# Editing a helical minibinder against a bacterial ArsR-type protein

The binder covers a mostly helical surface of its target, a bacterial HTH arsR-type domain-containing protein. An exposed phenylalanine lies on this surface among serines and basic side chains. Every structure and binding outcome described here is computed rather than measured.

Target sequence: MKNPARAAALFHALADQTRLDILDELRGGECCVCELTDHLQAGQSRLSFHLKVLKDAGVIVDRRDGRWMYYSLNTDVIEELSGLVESFRLQKRSRRAASCG

Starting binder, 92 residues: GPGPKDYFTKEELEKEKKDYLEAVEEYAGKEGKEYVKALFDKLLEKAKDGKLSKKEALEIVEEFVEKNKGKVGEKLADFLEFMKEQAEKAAQ

Here is the predicted structure of the unmutated complex.
Amino acid sequence: MKNPARAAALFHALADQTRLDILDELRGGECCVCELTDHLQAGQSRLSFHLKVLKDAGVIVDRRDGRWMYYSLNTDVIEELSGLVESFRLQKRSRRAASCG
Amino acid sequence: GPGPKDYFTKEELEKEKKDYLEAVEEYAGKEGKEYVKALFDKLLEKAKDGKLSKKEALEIVEEFVEKNKGKVGEKLADFLEFMKEQAEKAAQ
């Protein structure tokens, strides 16, 4: 693993049911906080905090369009996360450690 | 309904309290919950007549954050700063 501290930060940002629900909603395209509030049946201030956590980790990005703020998945970071999970797959020729005796 | 308002109702503050207590407990644990509860006790006391101006709310949050910086861990400090930012936006 090239950067375990960054990997830990990314996984920490995902380690919350509300944040996973937000990401699932964003799979369908960008959303504003009002749309997320309606879809997730959650308080706006609580969602705004979770959006901040995801944005600070880089998992989502925002875009201002006039007075509206829209959030969307950061596709580069989503691909990075996919690669991190894939890197844990068992290797066919992995060496096993000798007995720890 | 009416145009933009410059105050929070007591009902809105109670709803915000519930939301923030849930978020802070998830993010910074039970200690964070106690700090955020203490902040809302101050806000609700000032809203005893049913309303609290958004400017007064910001002043209370700013003072609370300043008083407690350096006394709390990094996660809770970040959460309190987030609350200050939200109060600033509301008072615009």

From the binder's first helix, Glu16 hydrogen-bonds to target Ser45, Tyr20 rests against the same serine, and Asp19 lies against target Gly43 and Arg46. Binder Glu22 and Glu26 both form salt bridges with target Arg46. Glu26 also hydrogen-bonds to target His50 and sits near the like charge of target Asp16. Binder Tyr27 meets target Phe49, as do Phe79 and Phe82 from the fourth helix.

Each trial is made on, and compared with, the best design so far, called the template. All edited residues belong to the binder.

## Trial 1: Tyr20 to Val, Glu26 to Leu

This pair is predicted to be deleterious, and the variant has no reliable placement on the target. Valine has less reach than the tyrosine that touches target Ser45. Leucine can reproduce neither the salt bridge to target Arg46 nor the hydrogen bond to target His50. Either loss could contribute.

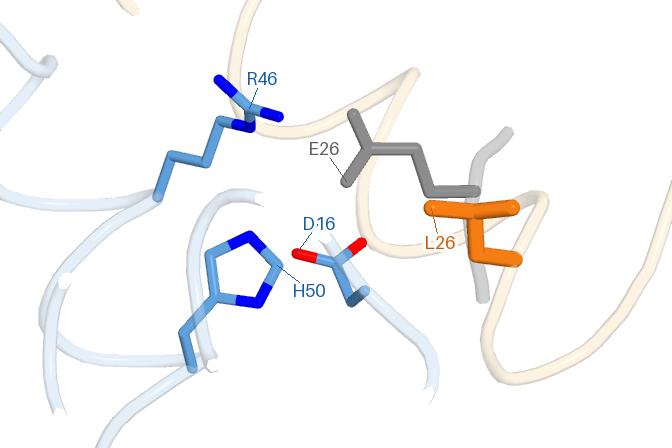
Glu26 to Leu near target Asp16, Arg46 and His50, with the old side chain gray, the new one orange and target residues blue. Dashes in these pictures mark polar contacts in a single prediction; the discussion ignores those that don't recur across predictions.

## Trial 2: Gly3 to Glu, Glu26 to Asp

The edits are predicted to be roughly neutral, and the template stands. Position 3, in a loop, makes no lasting target contact with either residue. The shorter Asp26 keeps its charge but gives up the salt bridge and hydrogen bond, only grazing target Asp16 and His50. The contacts do not explain why this costs so little.

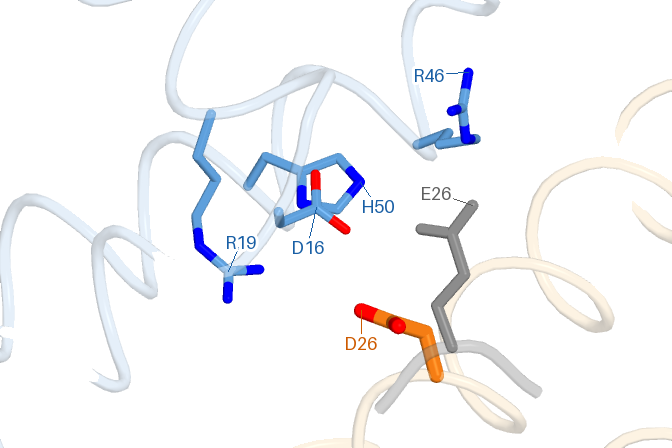
Glu26 to Asp, with target Asp16, Arg19, Arg46 and His50.

## Trial 3: Glu22 to Arg, Glu26 to Asn

The modelled interface deteriorates, leaving the binder's position uncertain. Both acidic partners of target Arg46 are removed, one becoming positive and the other neutral. Attraction may thus give way to repulsion at this part of the first helix.

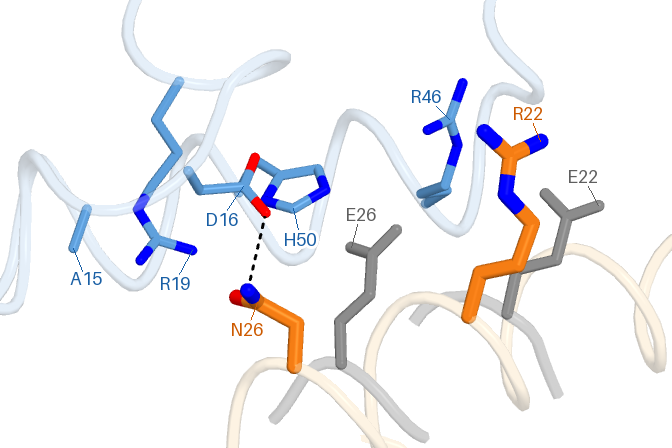
Glu22 to Arg and Glu26 to Asn beside target Asp16, Arg46 and His50.

## Trial 4: Glu22 to Asp, Glu26 to Asp

The variant comes out about level in the prediction and is not adopted. Asp22 makes only marginal contact with target Arg46, while Asp26 holds the salt bridge, though without the hydrogen bond to target His50. A salt bridge from position 22 therefore looks dispensable.

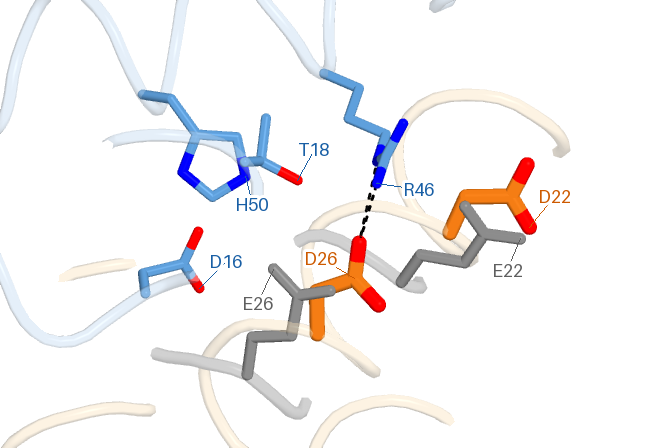
Glu22 to Asp and Glu26 to Asp, with target Asp16, Thr18, Arg46 and His50.

## Trial 5: Glu22 to Leu, Phe79 to Thr

These edits are disfavored by the calculation, which finds no dependable binding arrangement. Leucine removes a salt bridge to target Arg46. Threonine replaces a ring lying against target Phe49 with a small, polar, β-branched side chain that is generally less suited to helices. The two effects cannot be separated.

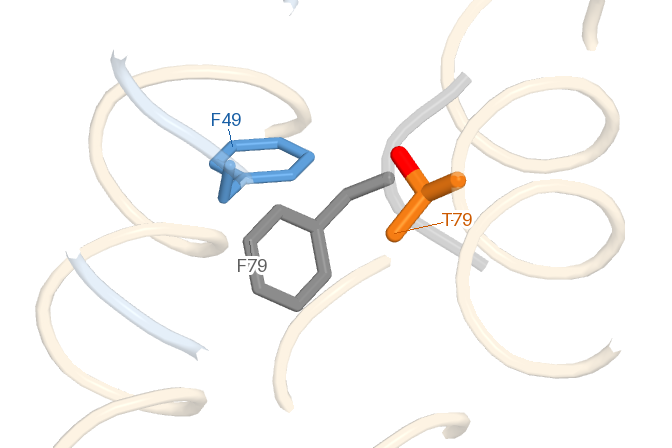
Phe79 to Thr next to target Phe49.

## Trial 6: Glu22 to Lys, Phe82 to Leu

The pair is predicted to diminish binding sharply, and the complex is poorly defined. Lysine brings a positive charge to a position that faces target Arg46. Leucine stays hydrophobic but lacks the flat ring with which Phe82 covers target Ser48, Phe49 and Lys52.

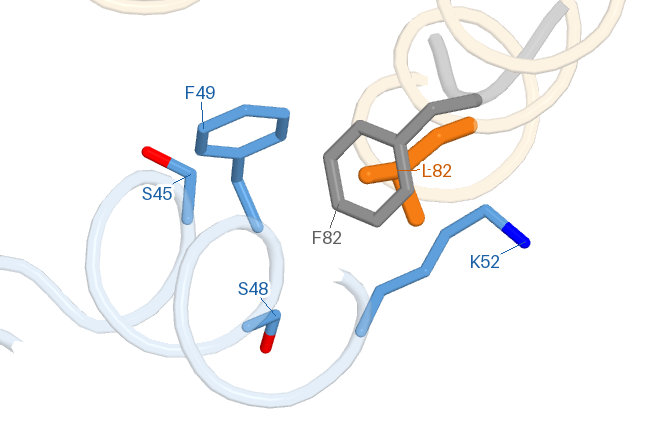
Phe82 to Leu among target Ser45, Ser48, Phe49 and Lys52.

## Trial 7: Glu26 to Gln, Gln86 to Thr

This variant falls far behind in the prediction and has no trustworthy docked structure. Glutamine preserves glutamate's size and can hydrogen-bond, but cannot form a salt bridge with target Arg46. Since Gln86 only brushes target Ser48, the lost charge is the likelier cause, although threonine could also disturb the fourth helix.

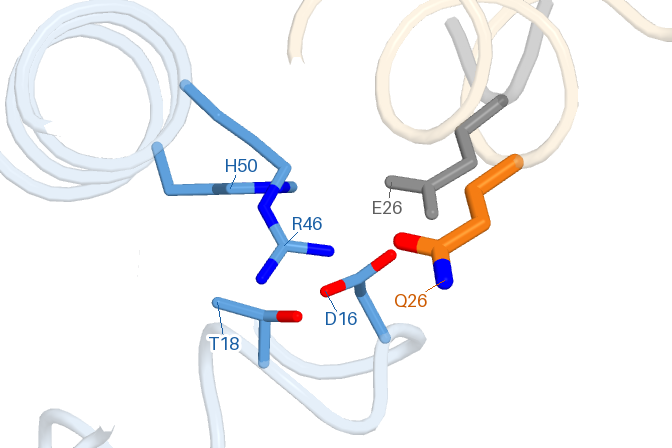
Glu26 to Gln, with target Asp16, Thr18, Arg46 and His50.

## Trial 8: Glu26 to Lys, Phe79 to Leu

The combination is predicted to be deleterious, with the binder's placement unresolved. Lysine could in principle pair with target Asp16, but it would also face the positive charge of target Arg46. Leucine meanwhile removes an aromatic contact with target Phe49, so the charge reversal is not tested alone.

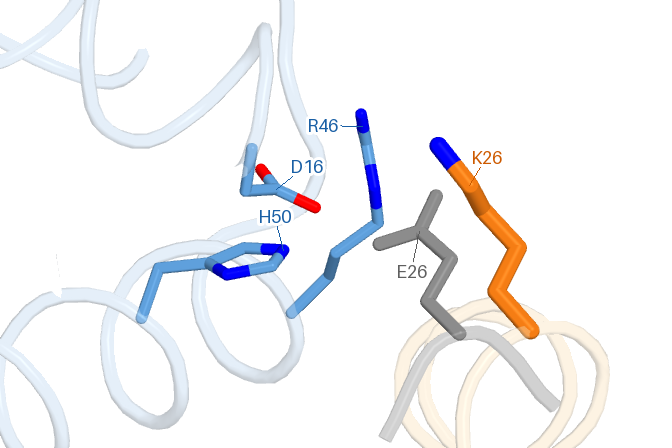
Glu26 to Lys near target Asp16, Arg46 and His50.

## Trial 9: Glu22 to Ile, Lys75 to Glu

The modelled interface improves, and both edits enter the template. Ile22 trades the salt bridge for close contact with target Arg46, whose long side chain offers nonpolar surface as well as charge. Position 75, on the fourth helix, skims target His12 both before and after.

Elsewhere, binder Glu26 gains a hydrogen bond to target Thr18, and binder Tyr27 now reaches target His12. These gains suggest a slightly different seating of the first helix.

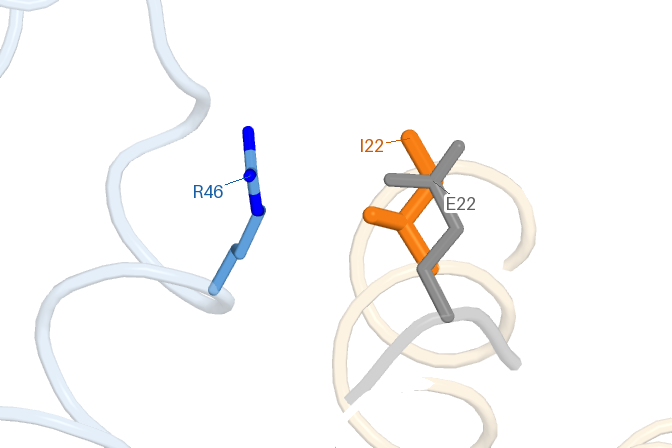
Glu22 to Ile beside target Arg46.

## Trial 10: Glu26 to His, Tyr27 to Phe

The calculation strongly disfavors these edits and settles on no clear complex. Histidine lacks the carboxylate that links target Thr18, Arg46 and His50. Phenylalanine keeps the ring that Tyr27 sets against target His12, Phe49 and Val53, dropping only the hydroxyl. Position 26 undergoes the larger chemical change and may account for more of the loss.

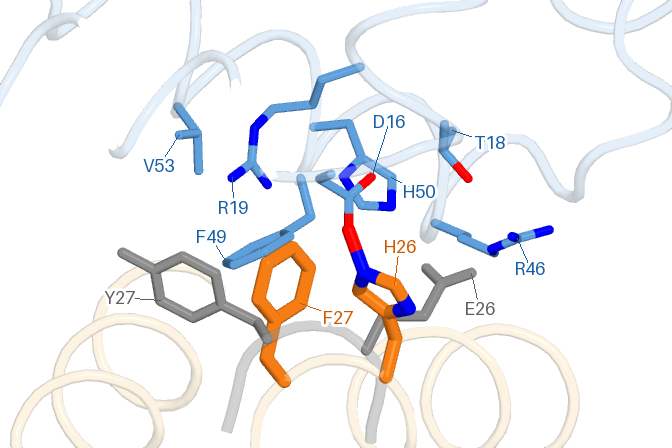
Glu26 to His and Tyr27 to Phe, with target Thr18, Arg46, Phe49, His50 and Val53.

## Trial 11: Ile22 to Glu, Gly73 to Lys

The variant comes out behind in the prediction. The restored Glu22 makes only slight contact with target Arg46 and does not recover its salt bridge, while binder Glu26 loses its hydrogen bond to target Thr18. Loop position 73 has no persistent target contact as glycine or lysine, though replacing glycine could affect the loop's shape.

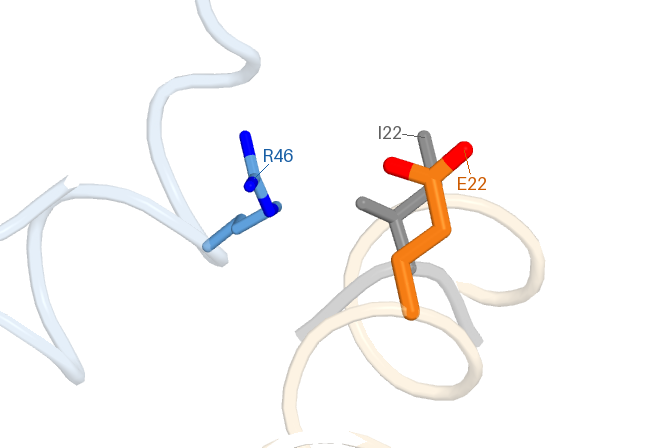
Ile22 to Glu next to target Arg46.

## Trial 12: Ile22 to Glu, Gln92 to Asp

This pair is predicted to diminish binding. Glu22 again hardly reaches target Arg46, and the bond from binder Glu26 to target Thr18 again disappears. Binder Asp19 also loses contact with target Arg46, while terminal residue 92 remains clear of the interface. Two reversions with different non-contacting partners now agree, suggesting that Ile22 itself contributes to the gain in trial 9.

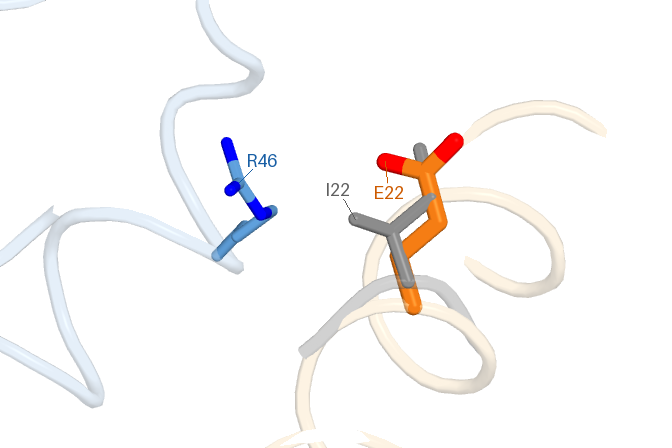
Ile22 to Glu, shown with target Arg46.

## Trial 13: Lys17 to Met, Phe82 to Tyr

The edits are predicted to be beneficial, and both are carried forward. Tyr82 keeps a ring against target Phe49 and Lys52, no longer lies against target Ser48, and adds a hydrogen bond to the backbone of target Phe49. Position 17 has no regular target contact before or after. The new hydroxyl is the more direct explanation, but an effect of methionine on the first helix is not excluded.

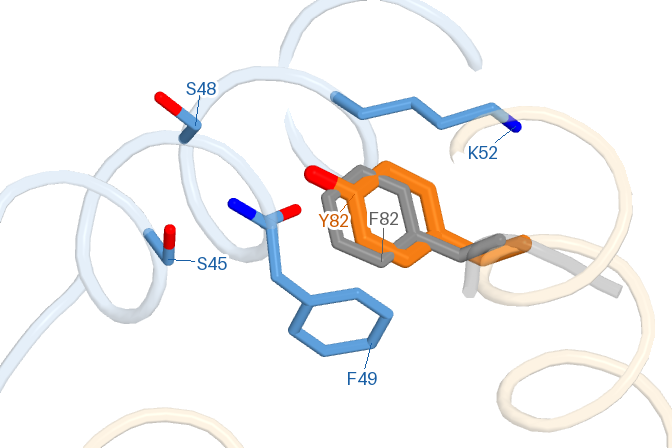
Phe82 to Tyr, with target Ser45, Ser48, Phe49 and Lys52.

## Trial 14: Glu26 to Met, Phe79 to Arg

The modelled interface deteriorates severely, and no credible docking remains. Methionine has the reach of glutamate but cannot replace its bonds to target Thr18, Arg46 and His50. Arginine puts a charge into the nonpolar contact with target Phe49, close to an already basic surface.

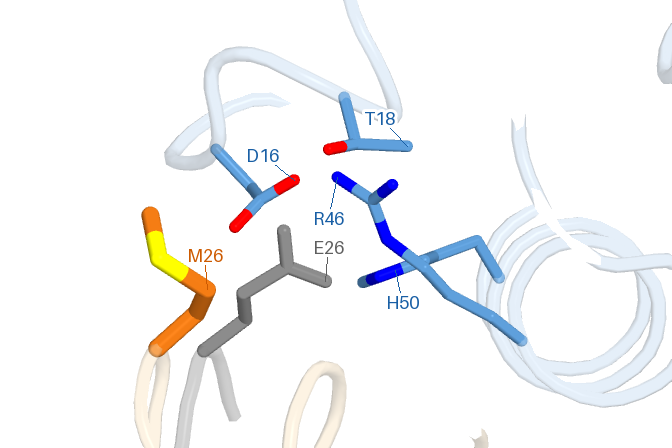
Glu26 to Met near target Asp16, Thr18, Arg46 and His50, with the variant laid onto the template's pose.

## Trial 15: Asp19 to Gln, Glu26 to Gln

These edits are predicted to be strongly deleterious, and the binding mode becomes uncertain. In the template, Asp19 fits against target Gly43, Ser45 and Arg46 and hydrogen-bonds to the backbone of that serine. A longer, neutral side chain may fit this site poorly. The pair also removes both negative charges that flank target Arg46.

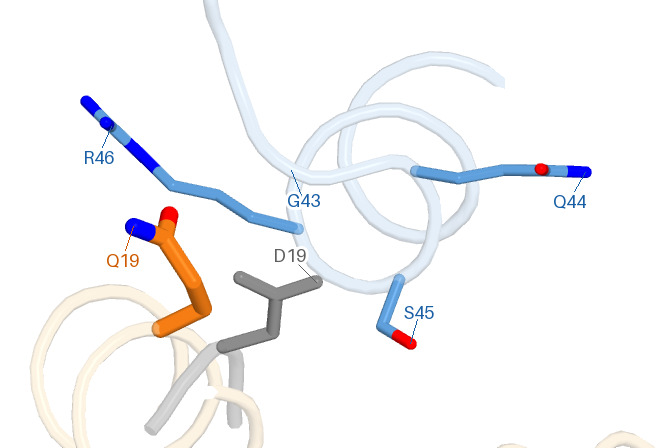
Asp19 to Gln, with target Gly43, Gln44, Ser45 and Arg46.

## Trial 16: Glu26 to Asp, Glu75 to Leu

The variant lands far behind in the prediction, without a well-defined complex. This contrasts with trials 2 and 4, where Asp26 is tolerated. The template's Glu26 now also bonds to target Thr18, so its length may matter more. Alternatively, Glu75 may contribute more than its faint contact with target His12 implies.

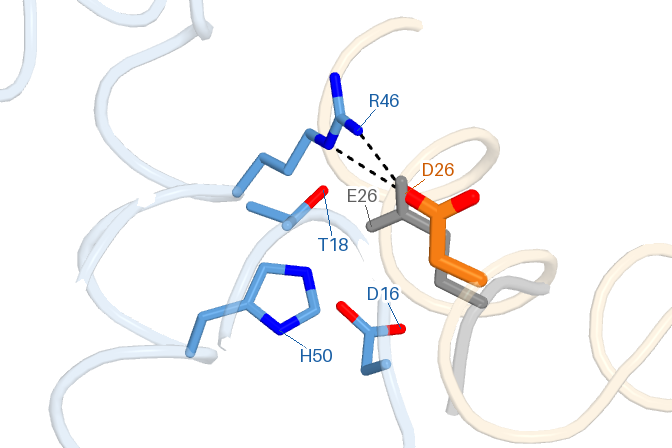
Glu26 to Asp among target Asp16, Thr18, Arg46 and His50.

## Trial 17: Asp19 to Tyr, Tyr27 to Val

The pair is heavily disfavored by the calculation, and the binder cannot be placed with confidence. Tyrosine is bulky for the site where Asp19 approaches the backbone of target Ser45. Valine is probably too short to span target His12, Phe49 and Val53 as Tyr27 does.

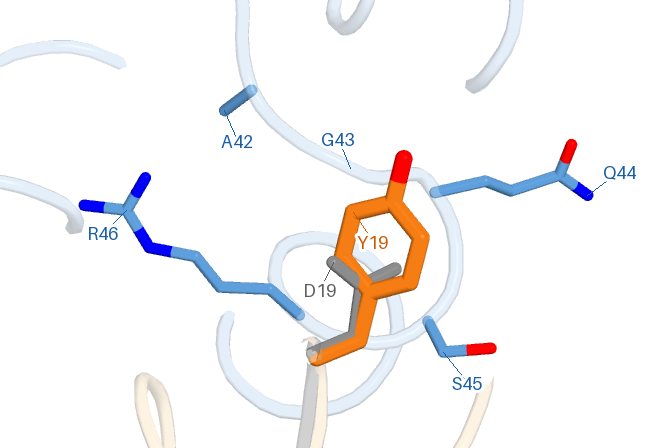
Asp19 to Tyr beside target Gly43, Ser45 and Arg46, with the variant laid onto the template's pose.

## Trial 18: Asp78 to Trp, Phe79 to Ala

These edits are predicted to boost binding greatly, and both are kept. Asp78 has no stable target contact, whereas Trp78 spreads over target Phe49, Lys52 and Val53 and hydrogen-bonds to target Asp56. The indole suits this site by combining a broad nonpolar face with a hydrogen-bond donor. Ala79 still touches target Phe49.

Binder Tyr20 and Ala23 also gain contact with target Phe49, and binder Asp19 adds a hydrogen bond to the backbone of target Arg46. Alanine may make room for the tryptophan and let the helices close around the target's ring. Thr, Leu and Arg at position 79 were tried without Trp78 and with other edits, so the value of alanine alone is unknown.

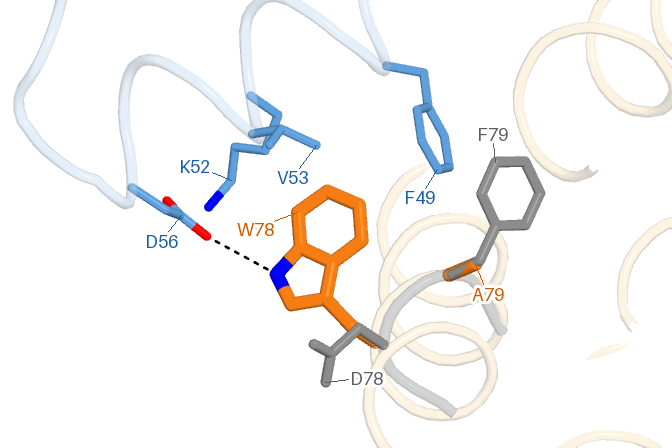
Asp78 to Trp and Phe79 to Ala, with target Phe49, Lys52, Val53 and Asp56.

## The final design

The best design overall comes from trial 18. It is far ahead of the start in the prediction, and its modelled interface is confident. It carries Met17, Ile22, Glu75, Trp78, Ala79 and Tyr82.

Final sequence: GPGPKDYFTKEELEKEMKDYLIAVEEYAGKEGKEYVKALFDKLLEKAKDGKLSKKEALEIVEEFVEKNKGKVGEELAWALEYMKEQAEKAAQ

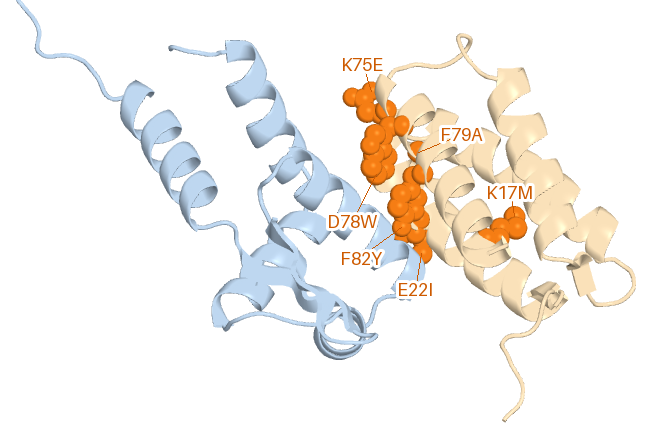
The final complex, with the target pale blue, the binder pale orange and side chains that differ from the start as orange spheres.

## What this target wants from a binder

The predictions favor enclosing target Phe49 with aromatic and small nonpolar side chains, here binder Tyr20, Ala23, Val24, Tyr27, Trp78, Ala79 and Tyr82. Rings that also hydrogen-bond appear especially suitable: Trp78 reaches target Asp56, and Tyr82 bonds to the backbone of target Ser48 and Phe49.

Around target Arg46, they favor glutamate at binder position 26, which also engages target Thr18 and His50 despite the nearby target Asp16. Isoleucine is preferred to glutamate at 22, and a compact aspartate at 19 meets the target backbone. Binder Glu16 and Glu75 add hydrogen bonds to target Ser45 and His12, though neither is tested alone.

The predictions argue against neutral or positive residues at binder position 26, positive residues at 22, larger side chains at 19, and loss of the rings at 27 and 82. Aspartate at 26 is tolerated only in the earlier designs. Because every trial pairs two edits, these preferences are best supported where several trials agree, as at positions 22 and 26.